# Mutating a minibinder against Helicobacter HypA

HypA from Helicobacter is a nickel-binding maturation factor for hydrogenase.

Target sequence: MHEYSVVQSFIELCGDYVRENDCQRVLEAKVKVGILSGIELGLFERALETFKVGSVLENAKIEYITQPLVLECRECGEVSETSKHLVQCPKCQSSEVKILDGEEMTLLHLEME

The starting binder has 75 residues: MEEVVVKVSNVNSEELRRIRSLLRELERELGIRIRLIPVVGDSRYVEIGDRGIRYEAKSADEMIRFLERELRRIQ

Structure prediction before any mutation:
């Protein structure tokens, strides 16, 4: 049910852009999904295939990009990328890190007509 | 007939109408077909074709001047 709400919000967002640009439909969309976003990509993708019927996204080409965690270590200064769900510097194992990316779902690109 | 693809990023509806009007006139004048694709992204630009002729524009007026100049030059 949570994934359905996220999908419906995504469709509404795309619909807003389509209307703002005096368009009828989405041609292409690129979505970045952080590994710590709480969104299961497979479930989101399947739900979108269902809900997109009759929407501005019905015939859109949709690309999904999985975004690993990008961490900046406050102890050693290392900027790193990890596919692990552990928020810890991979160089020095410190938990004193800043998350630069990987926590959200982001609409990167939209093309419409 | 040859089709030229034009992408315009992050324009509002008034700006888009002005661009559509220009492109419609150029289609008639140059004898080409132009497909306009509005885009939402992280910067404001206008692009002609898949050959990567792209211009970072500060206004719709700049986009229009770029399109008029470059589409005539390609033909």
């Amino acid at each position: 049910m949570h994934e359905y709400s996220v999908v419906q919000s995504f469709i509404e967002l795309c619909g807003d852009y389509v209307r703002e640009n005096d368009c009828q439909r989405v041609l292409e969309a690129k979505v970045k999904v952080g590994i710590l976003s709480g969104i299961e990509l497979g479930l989101f993708e399947r739900a979108l295939e269902t809900f997109k019927v009759g929407s501005v996204l019905e015939n859109a080409k949709i690309e999904y990009i999985t975004q690993p965690l990008v961490l900046e270590c406050r102890e050693c200064g290392e900027v790193s990328e990890t596919s692990k769900h552990l928020v810890q510097c991979p160089k020095c194992q410190s938990s004193e890190v800043k998350i630069l990316d990987g926590e959200e779902m982001t609409l990167l690109h939209l093309e419409m007509e | 007939m040859e089709e030229v693809v034009v992408k315009v990023s992050n324009v509002n509806s008034e700006e888009l109408r002005r661009i559509r009007s220009l492109l419609r006139e150029l289609e008639r004048e140059l004898g080409i077909r132009i497909r306009l694709i509005p885009v939402v992204g992280d910067s404001r630009y206008v692009e002609i074709g898949d050959r990567g002729i792209r211009y970072e524009a500060k206004s719709a007026d700049e986009m229009i001047r770029f399109l008029e100049r470059e589409l005539r030059r390609i033909q």

The site comprises the target's final strand, L108 to E113, the neighboring L27, and a helix and loop bearing Y17, E20, N21, D22 and C23. The binder's second strand pairs with target L110 and M112 through backbone hydrogen bonds. All structures and outcomes here are computed predictions, plausible but unverified by experiment. Each design modifies the running best, and only improvements carry forward.

## R35->T

Binder R35, on the second strand, forms a salt bridge with target E113. Under R35->T, predicted affinity goes down. No reliable bound arrangement emerges, probably because short, neutral threonine cannot replace the charge pair.

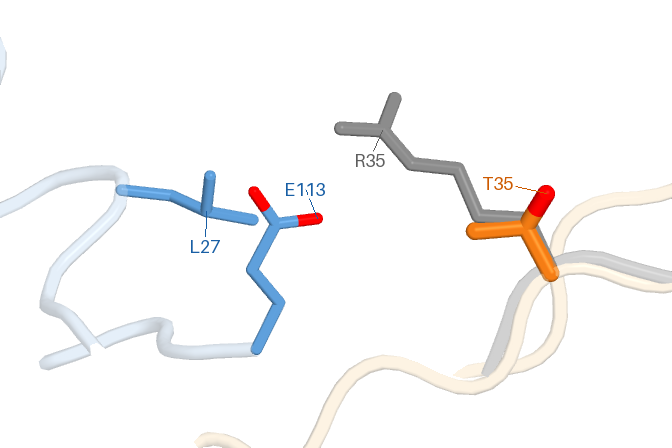
R35->T overlaid on the earlier pose near target L27 and E113, with the old side chain gray, the new orange and target residues blue. Throughout, dashed lines are the polar contacts of just the one model drawn; the text follows the consensus of the predictions, so the two can differ.

## V40->I and S43->E

On the second strand, binder V40 rests against target Y17 and L110; loop residue S43 has no lasting contact. V40->I with S43->E likely makes a better binder, and both carry forward. I40 keeps the backbone bond to target L110 and also reaches M112. Its extra carbon plausibly fills hydrophobic space, though the two mutations are not separated.

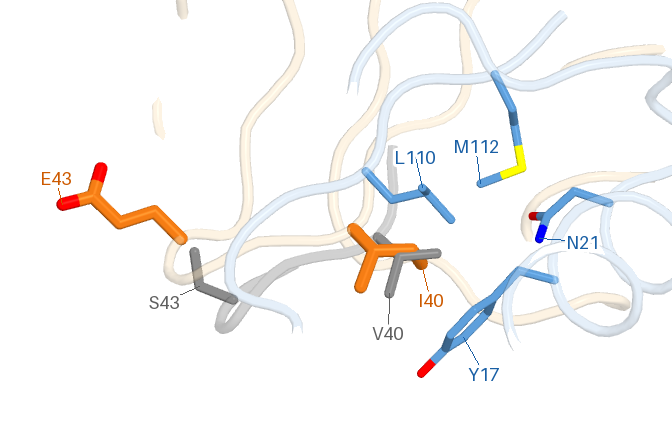
V40->I and S43->E, with target Y17, L110 and M112.

## L36->Y and I37->F

Midway along that strand, binder L36 grazes target M112 and E113, while I37 leans on target L27. If tested, L36->Y with I37->F should come out far behind the running best. The binder finds no convincing placement, suggesting that one or both rings crowd the paired strands.

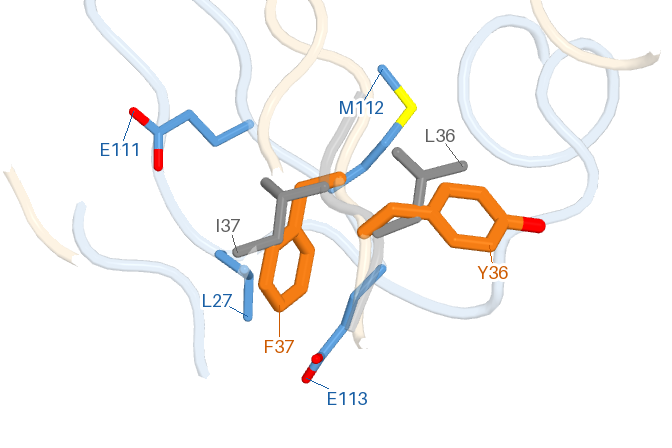
L36->Y and I37->F overlaid on the earlier pose, near target L27 and E111 to E113.

## R35->D and I40->Q

Binder R35 pairs with target E113, and I40 nestles among target Y17, L110 and M112. Relative to the running best, R35->D with I40->Q sharply lowers predicted affinity. Docking becomes uncertain. Aspartate may repel the glutamate, while glutamine brings a polar amide into a hydrophobic patch.

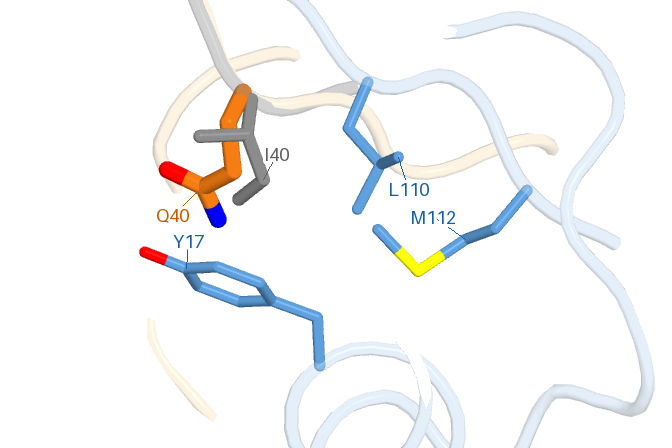
I40->Q overlaid on the earlier pose, near target Y17, L110 and M112.

## D50->I

Binder D50 lies in a loop away from the target. Under D50->I, predicted affinity goes up, and the mutation is kept. Isoleucine makes no persistent contact either, so the interface offers no explanation.

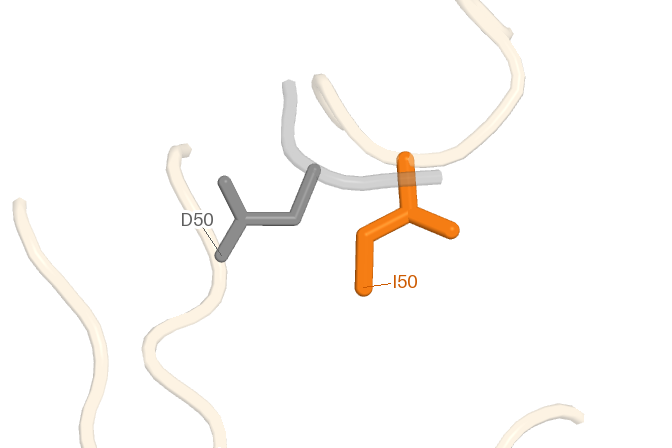
D50->I, with no target residue close enough to draw.

## R20->L and I37->V

From the first helix, binder R20 hydrogen-bonds to the backbone of target N21 and D22; binder I37 lies against target L27 and E111. R20->L with I37->V likely makes a much poorer binder. No dependable complex emerges. Leucine's side chain cannot donate hydrogen bonds and valine covers less surface; either could be responsible.

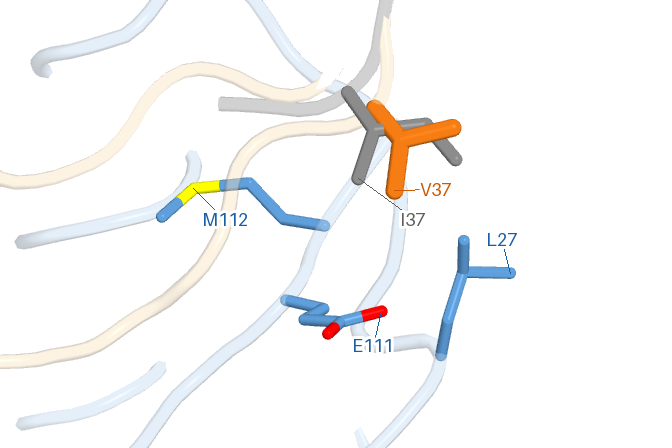
I37->V overlaid on the earlier pose, near target L27 and E111.

## V11->G and I40->V

Binder loop residue V11 brushes target N21, and I40 meets target Y17, L110 and M112. If tested, V11->G with I40->V should fall behind the running best. G11 keeps its faint contact. V40 retains the backbone bond but packs against target Y17 alone, making lost hydrophobic contact the likelier cause.

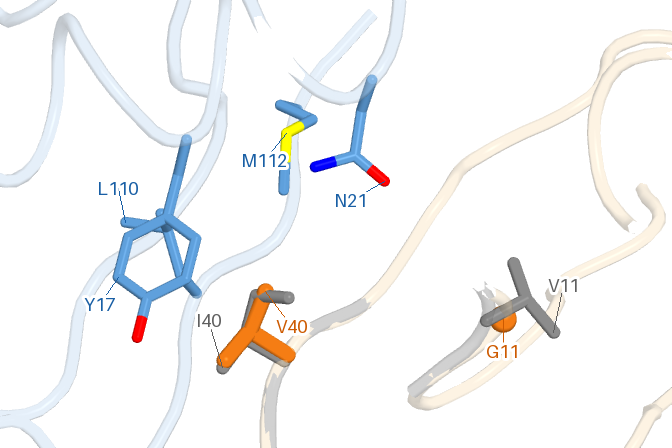
V11->G and I40->V, with target Y17, N21, L110 and M112.

## L22->F and G41->D

Binder L22, in the first helix, has no regular target partner; G41, just past the second strand, skims target L108. Against the running best, L22->F with G41->D raises predicted affinity, and both are retained. D41 hydrogen-bonds to target H109, a plausible source of the gain. Binder F22 stays off the interface but could contribute indirectly.

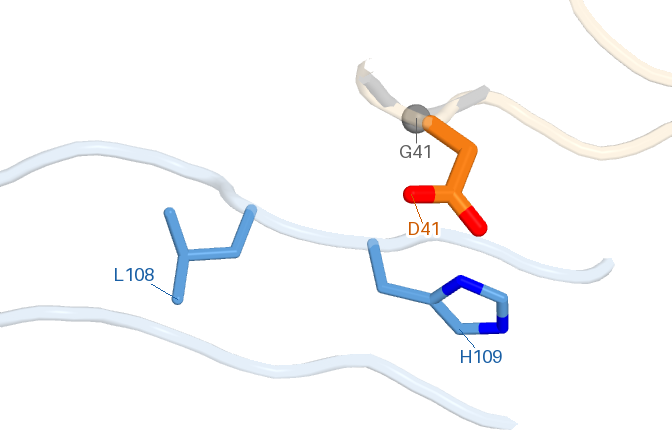
G41->D beside target L108 and H109.

## R35->H and I37->M

Binder R35 bridges to target E113, and I37 covers target L27 and E111. Under R35->H and I37->M, predicted affinity drops steeply. The binding geometry is unresolved. Histidine, shorter and mostly neutral, probably forfeits the salt bridge, and flexible methionine may support the strand less well than beta-branched isoleucine.

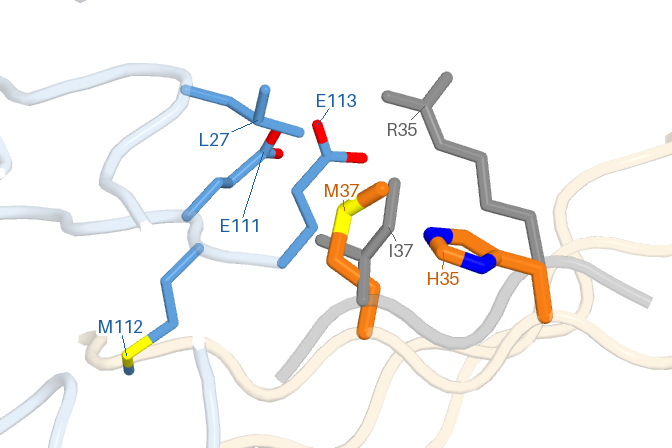
R35->H and I37->M, with target L27, E111 and E113.

## I40->V and D41->G

Binder I40 fills the patch of target Y17, L110 and M112, while D41 bonds to target H109. I40->V with D41->G likely gives a poorer binder. Packing at the patch shrinks to Y17, the histidine bond disappears, and binder I37 leaves target E111. These losses apparently outweigh a bond gained between binder R20 and the target D22 backbone.

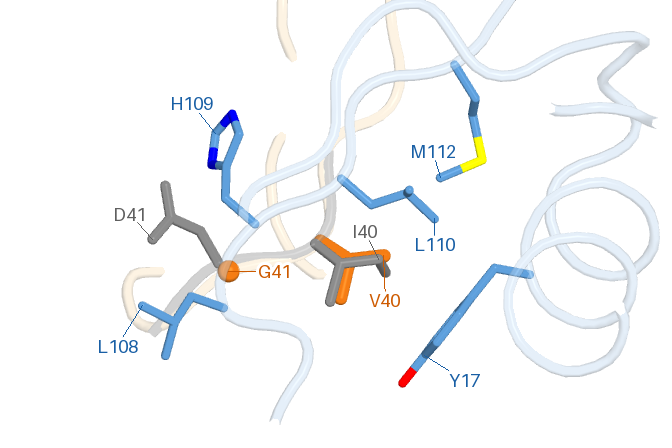
I40->V and D41->G, with target Y17, H109, L110 and M112.

## I64->M

Binder I64, in the second helix, does not engage the target. If tested, I64->M should come out about level with the running best, and it is not adopted. Methionine also stays clear of the target, and the helix seems to accept either hydrophobic residue.

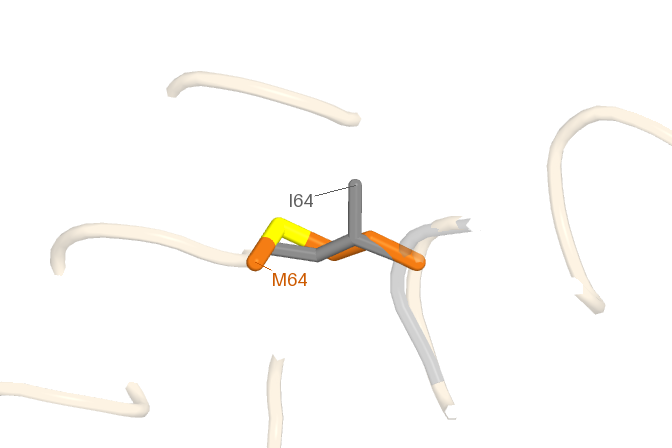
I64->M, with no target residue near enough to show.

## P38->F and R51->N

Second-strand binder P38 touches target N21, C23 and M112; loop residue R51 has no stable contact. With the running best as baseline, P38->F with R51->N raises predicted affinity, and both carry forward. F38 gives up target C23 but keeps N21 and M112, including the backbone bond, while binder N51 remains unengaged. Binder R20 gains packing and a backbone bond at target D22, so the benefit may be partly indirect.

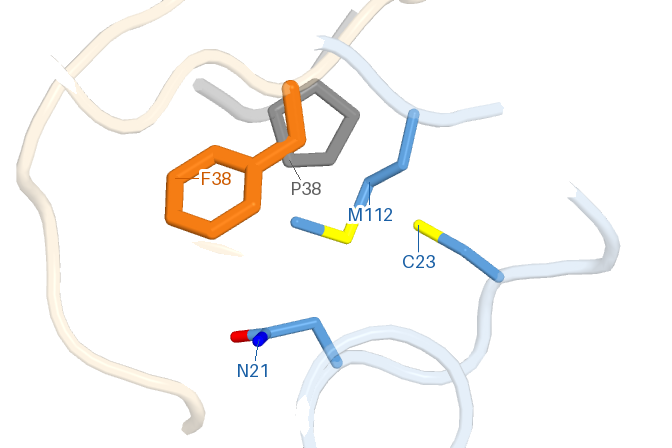
P38->F among target N21, C23 and M112.

## F38->P

Binder F38 sits against target N21 and M112. Under F38->P, predicted affinity goes down. Proline recovers target C23, and binder K7 packs against target E111, but binder R20 loses its hold on target D22. Because binder N51 remains, this reversal isolates phenylalanine's advantage, which may lie in how it seats the binder.

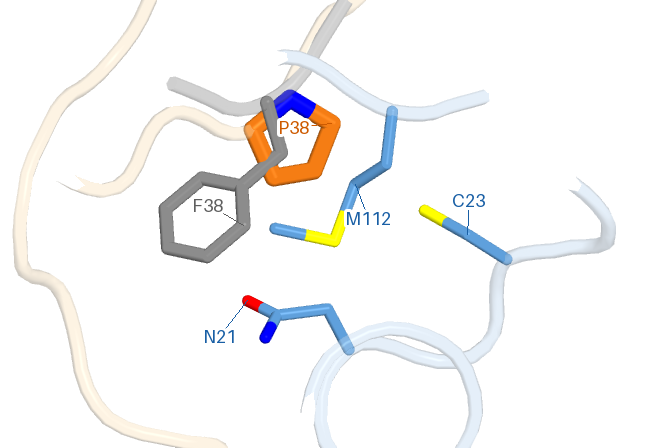
F38->P among target N21, C23 and M112.

## R20->E

Binder R20 bonds to the backbone of target N21 and D22 and lies against D22. R20->E likely makes a far poorer binder. Glutamate holds no lasting contact. The end of a helix exposes carbonyl oxygens that suit a positive hydrogen-bond donor; a carboxylate cannot serve them and is probably repelled by target D22.

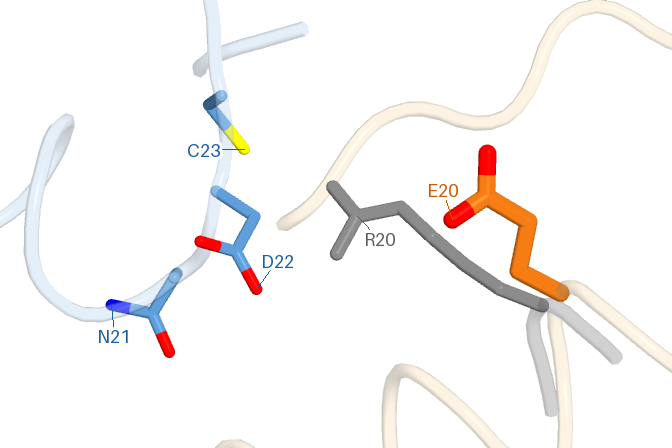
R20->E beside target N21, D22 and C23.

## F38->K and I64->M

Binder F38 contacts target N21 and M112, whereas I64 is remote. If tested, F38->K with I64->M should trail the running best. K38 keeps target M112 and hydrogen-bonds to N21, yet binder R20 no longer packs against target D22. Since I64->M alone was neutral earlier, lysine is the probable cause, perhaps because its charge suits this partly nonpolar spot poorly.

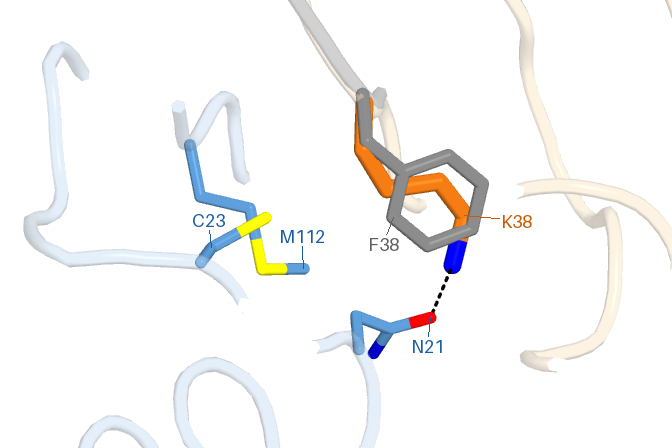
F38->K among target N21, C23 and M112.

## R20->N and I40->M

Binder R20 grips target N21 and D22, and I40 occupies the patch around target L110. Relative to the running best, R20->N with I40->M greatly lowers predicted affinity. The binder cannot be placed reliably. Asparagine may be too short to reach the backbone, and methionine may fit the patch less snugly.

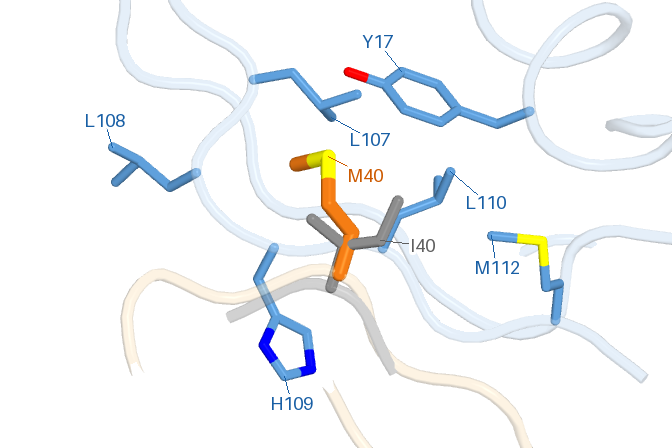
I40->M near target Y17, L110 and M112.

## R35->K and L36->F

Binder R35 pairs with target E113, while L36 lightly touches target M112 and E113. Under R35->K and L36->F, predicted affinity falls. Lysine preserves the salt bridge and F36 remains peripheral, leaving the cause unclear. Arginine's broader charged group may pair better, or the ring may sit awkwardly.

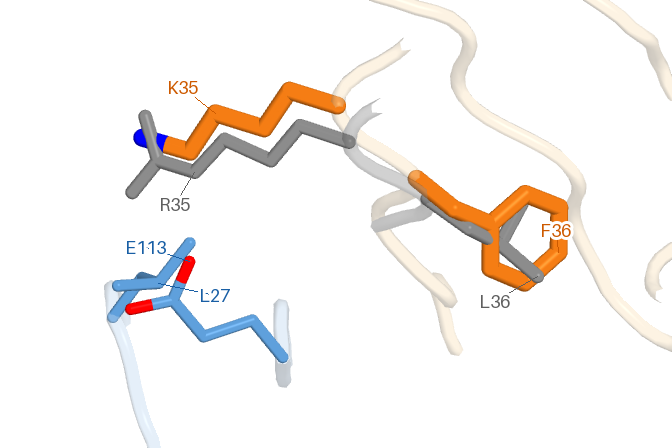
R35->K and L36->F, with target L27 and E113.

## E2->L and F38->P

Binder E2, in the opening loop, has no steady partner; F38 meets target N21 and M112. E2->L with F38->P likely yields a much poorer binder. The binder shifts: P38 touches target C23 and M112 without the backbone bond, and binder R20 loses its bond to target D22. The drop exceeds that for proline alone, hinting at an indirect cost from L2, which stays off the target.

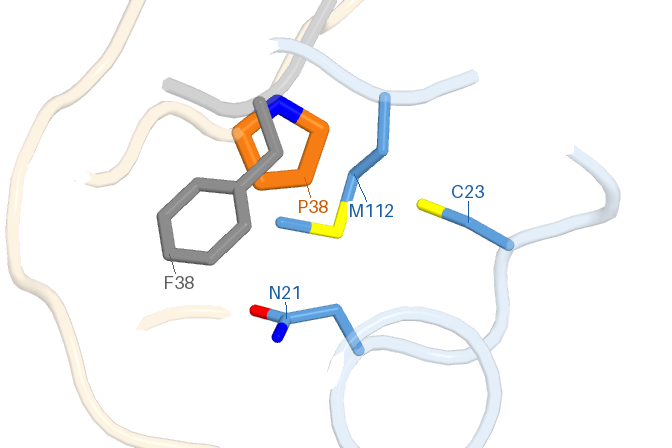
F38->P near target N21, C23 and M112.

## K7->L and F38->I

First-strand binder K7 forms a salt bridge with target E111, and F38 adjoins target N21 and M112. If tested, K7->L with F38->I should roughly match the running best, which stays in place. L7 only grazes E111, while I38 keeps the backbone bond and touches target N21, C23 and M112. Binder S13 loses a bond to the target E20 backbone, and binder R20 its packing against target D22. The salt bridge may be dispensable, or isoleucine may compensate.

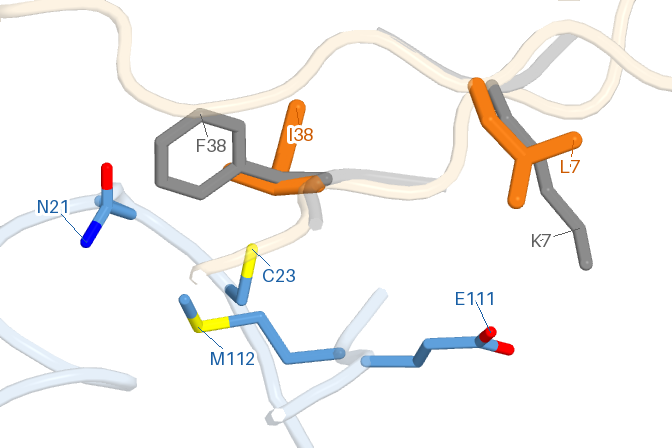
K7->L and F38->I, with target N21, C23, E111 and M112.

## What HypA wants from a binder

The best design carries L22->F, P38->F, V40->I, G41->D, S43->E, D50->I and R51->N, and is predicted to bind far better than the start.

Final sequence: MEEVVVKVSNVNSEELRRIRSFLRELERELGIRIRLIFVIDDERYVEIGINGIRYEAKSADEMIRFLERELRRIQ

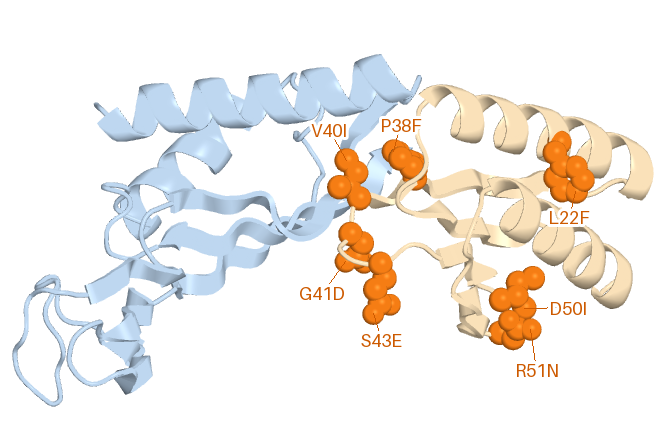
The final complex, with the target pale blue, the binder pale orange and the changed side chains as orange spheres.

The predictions favor a binder strand that pairs with the backbone of target L110 and M112 and presents well-fitted hydrophobic side chains. That means isoleucine at binder position 40 for target Y17, L110 and M112, and phenylalanine, or possibly isoleucine, at 38. Binder I37, over target L27 and E111, also seems worth keeping, although it is never mutated alone.

Polar contacts flank this core. Single mutations support binder R20 at the backbone of target N21 and D22, and binder R35 opposite target E113. Binder D41 appears useful against target H109, while binder K7 looks more negotiable. Isoleucine is favored at binder position 50 for no evident interfacial reason.

The predictions disfavor replacing either arginine, notably with an acid, and placing proline or lysine at binder position 38. On the weaker evidence of paired mutations, they also discourage aromatic rings at 36 and 37, and valine, glutamine or methionine at 40.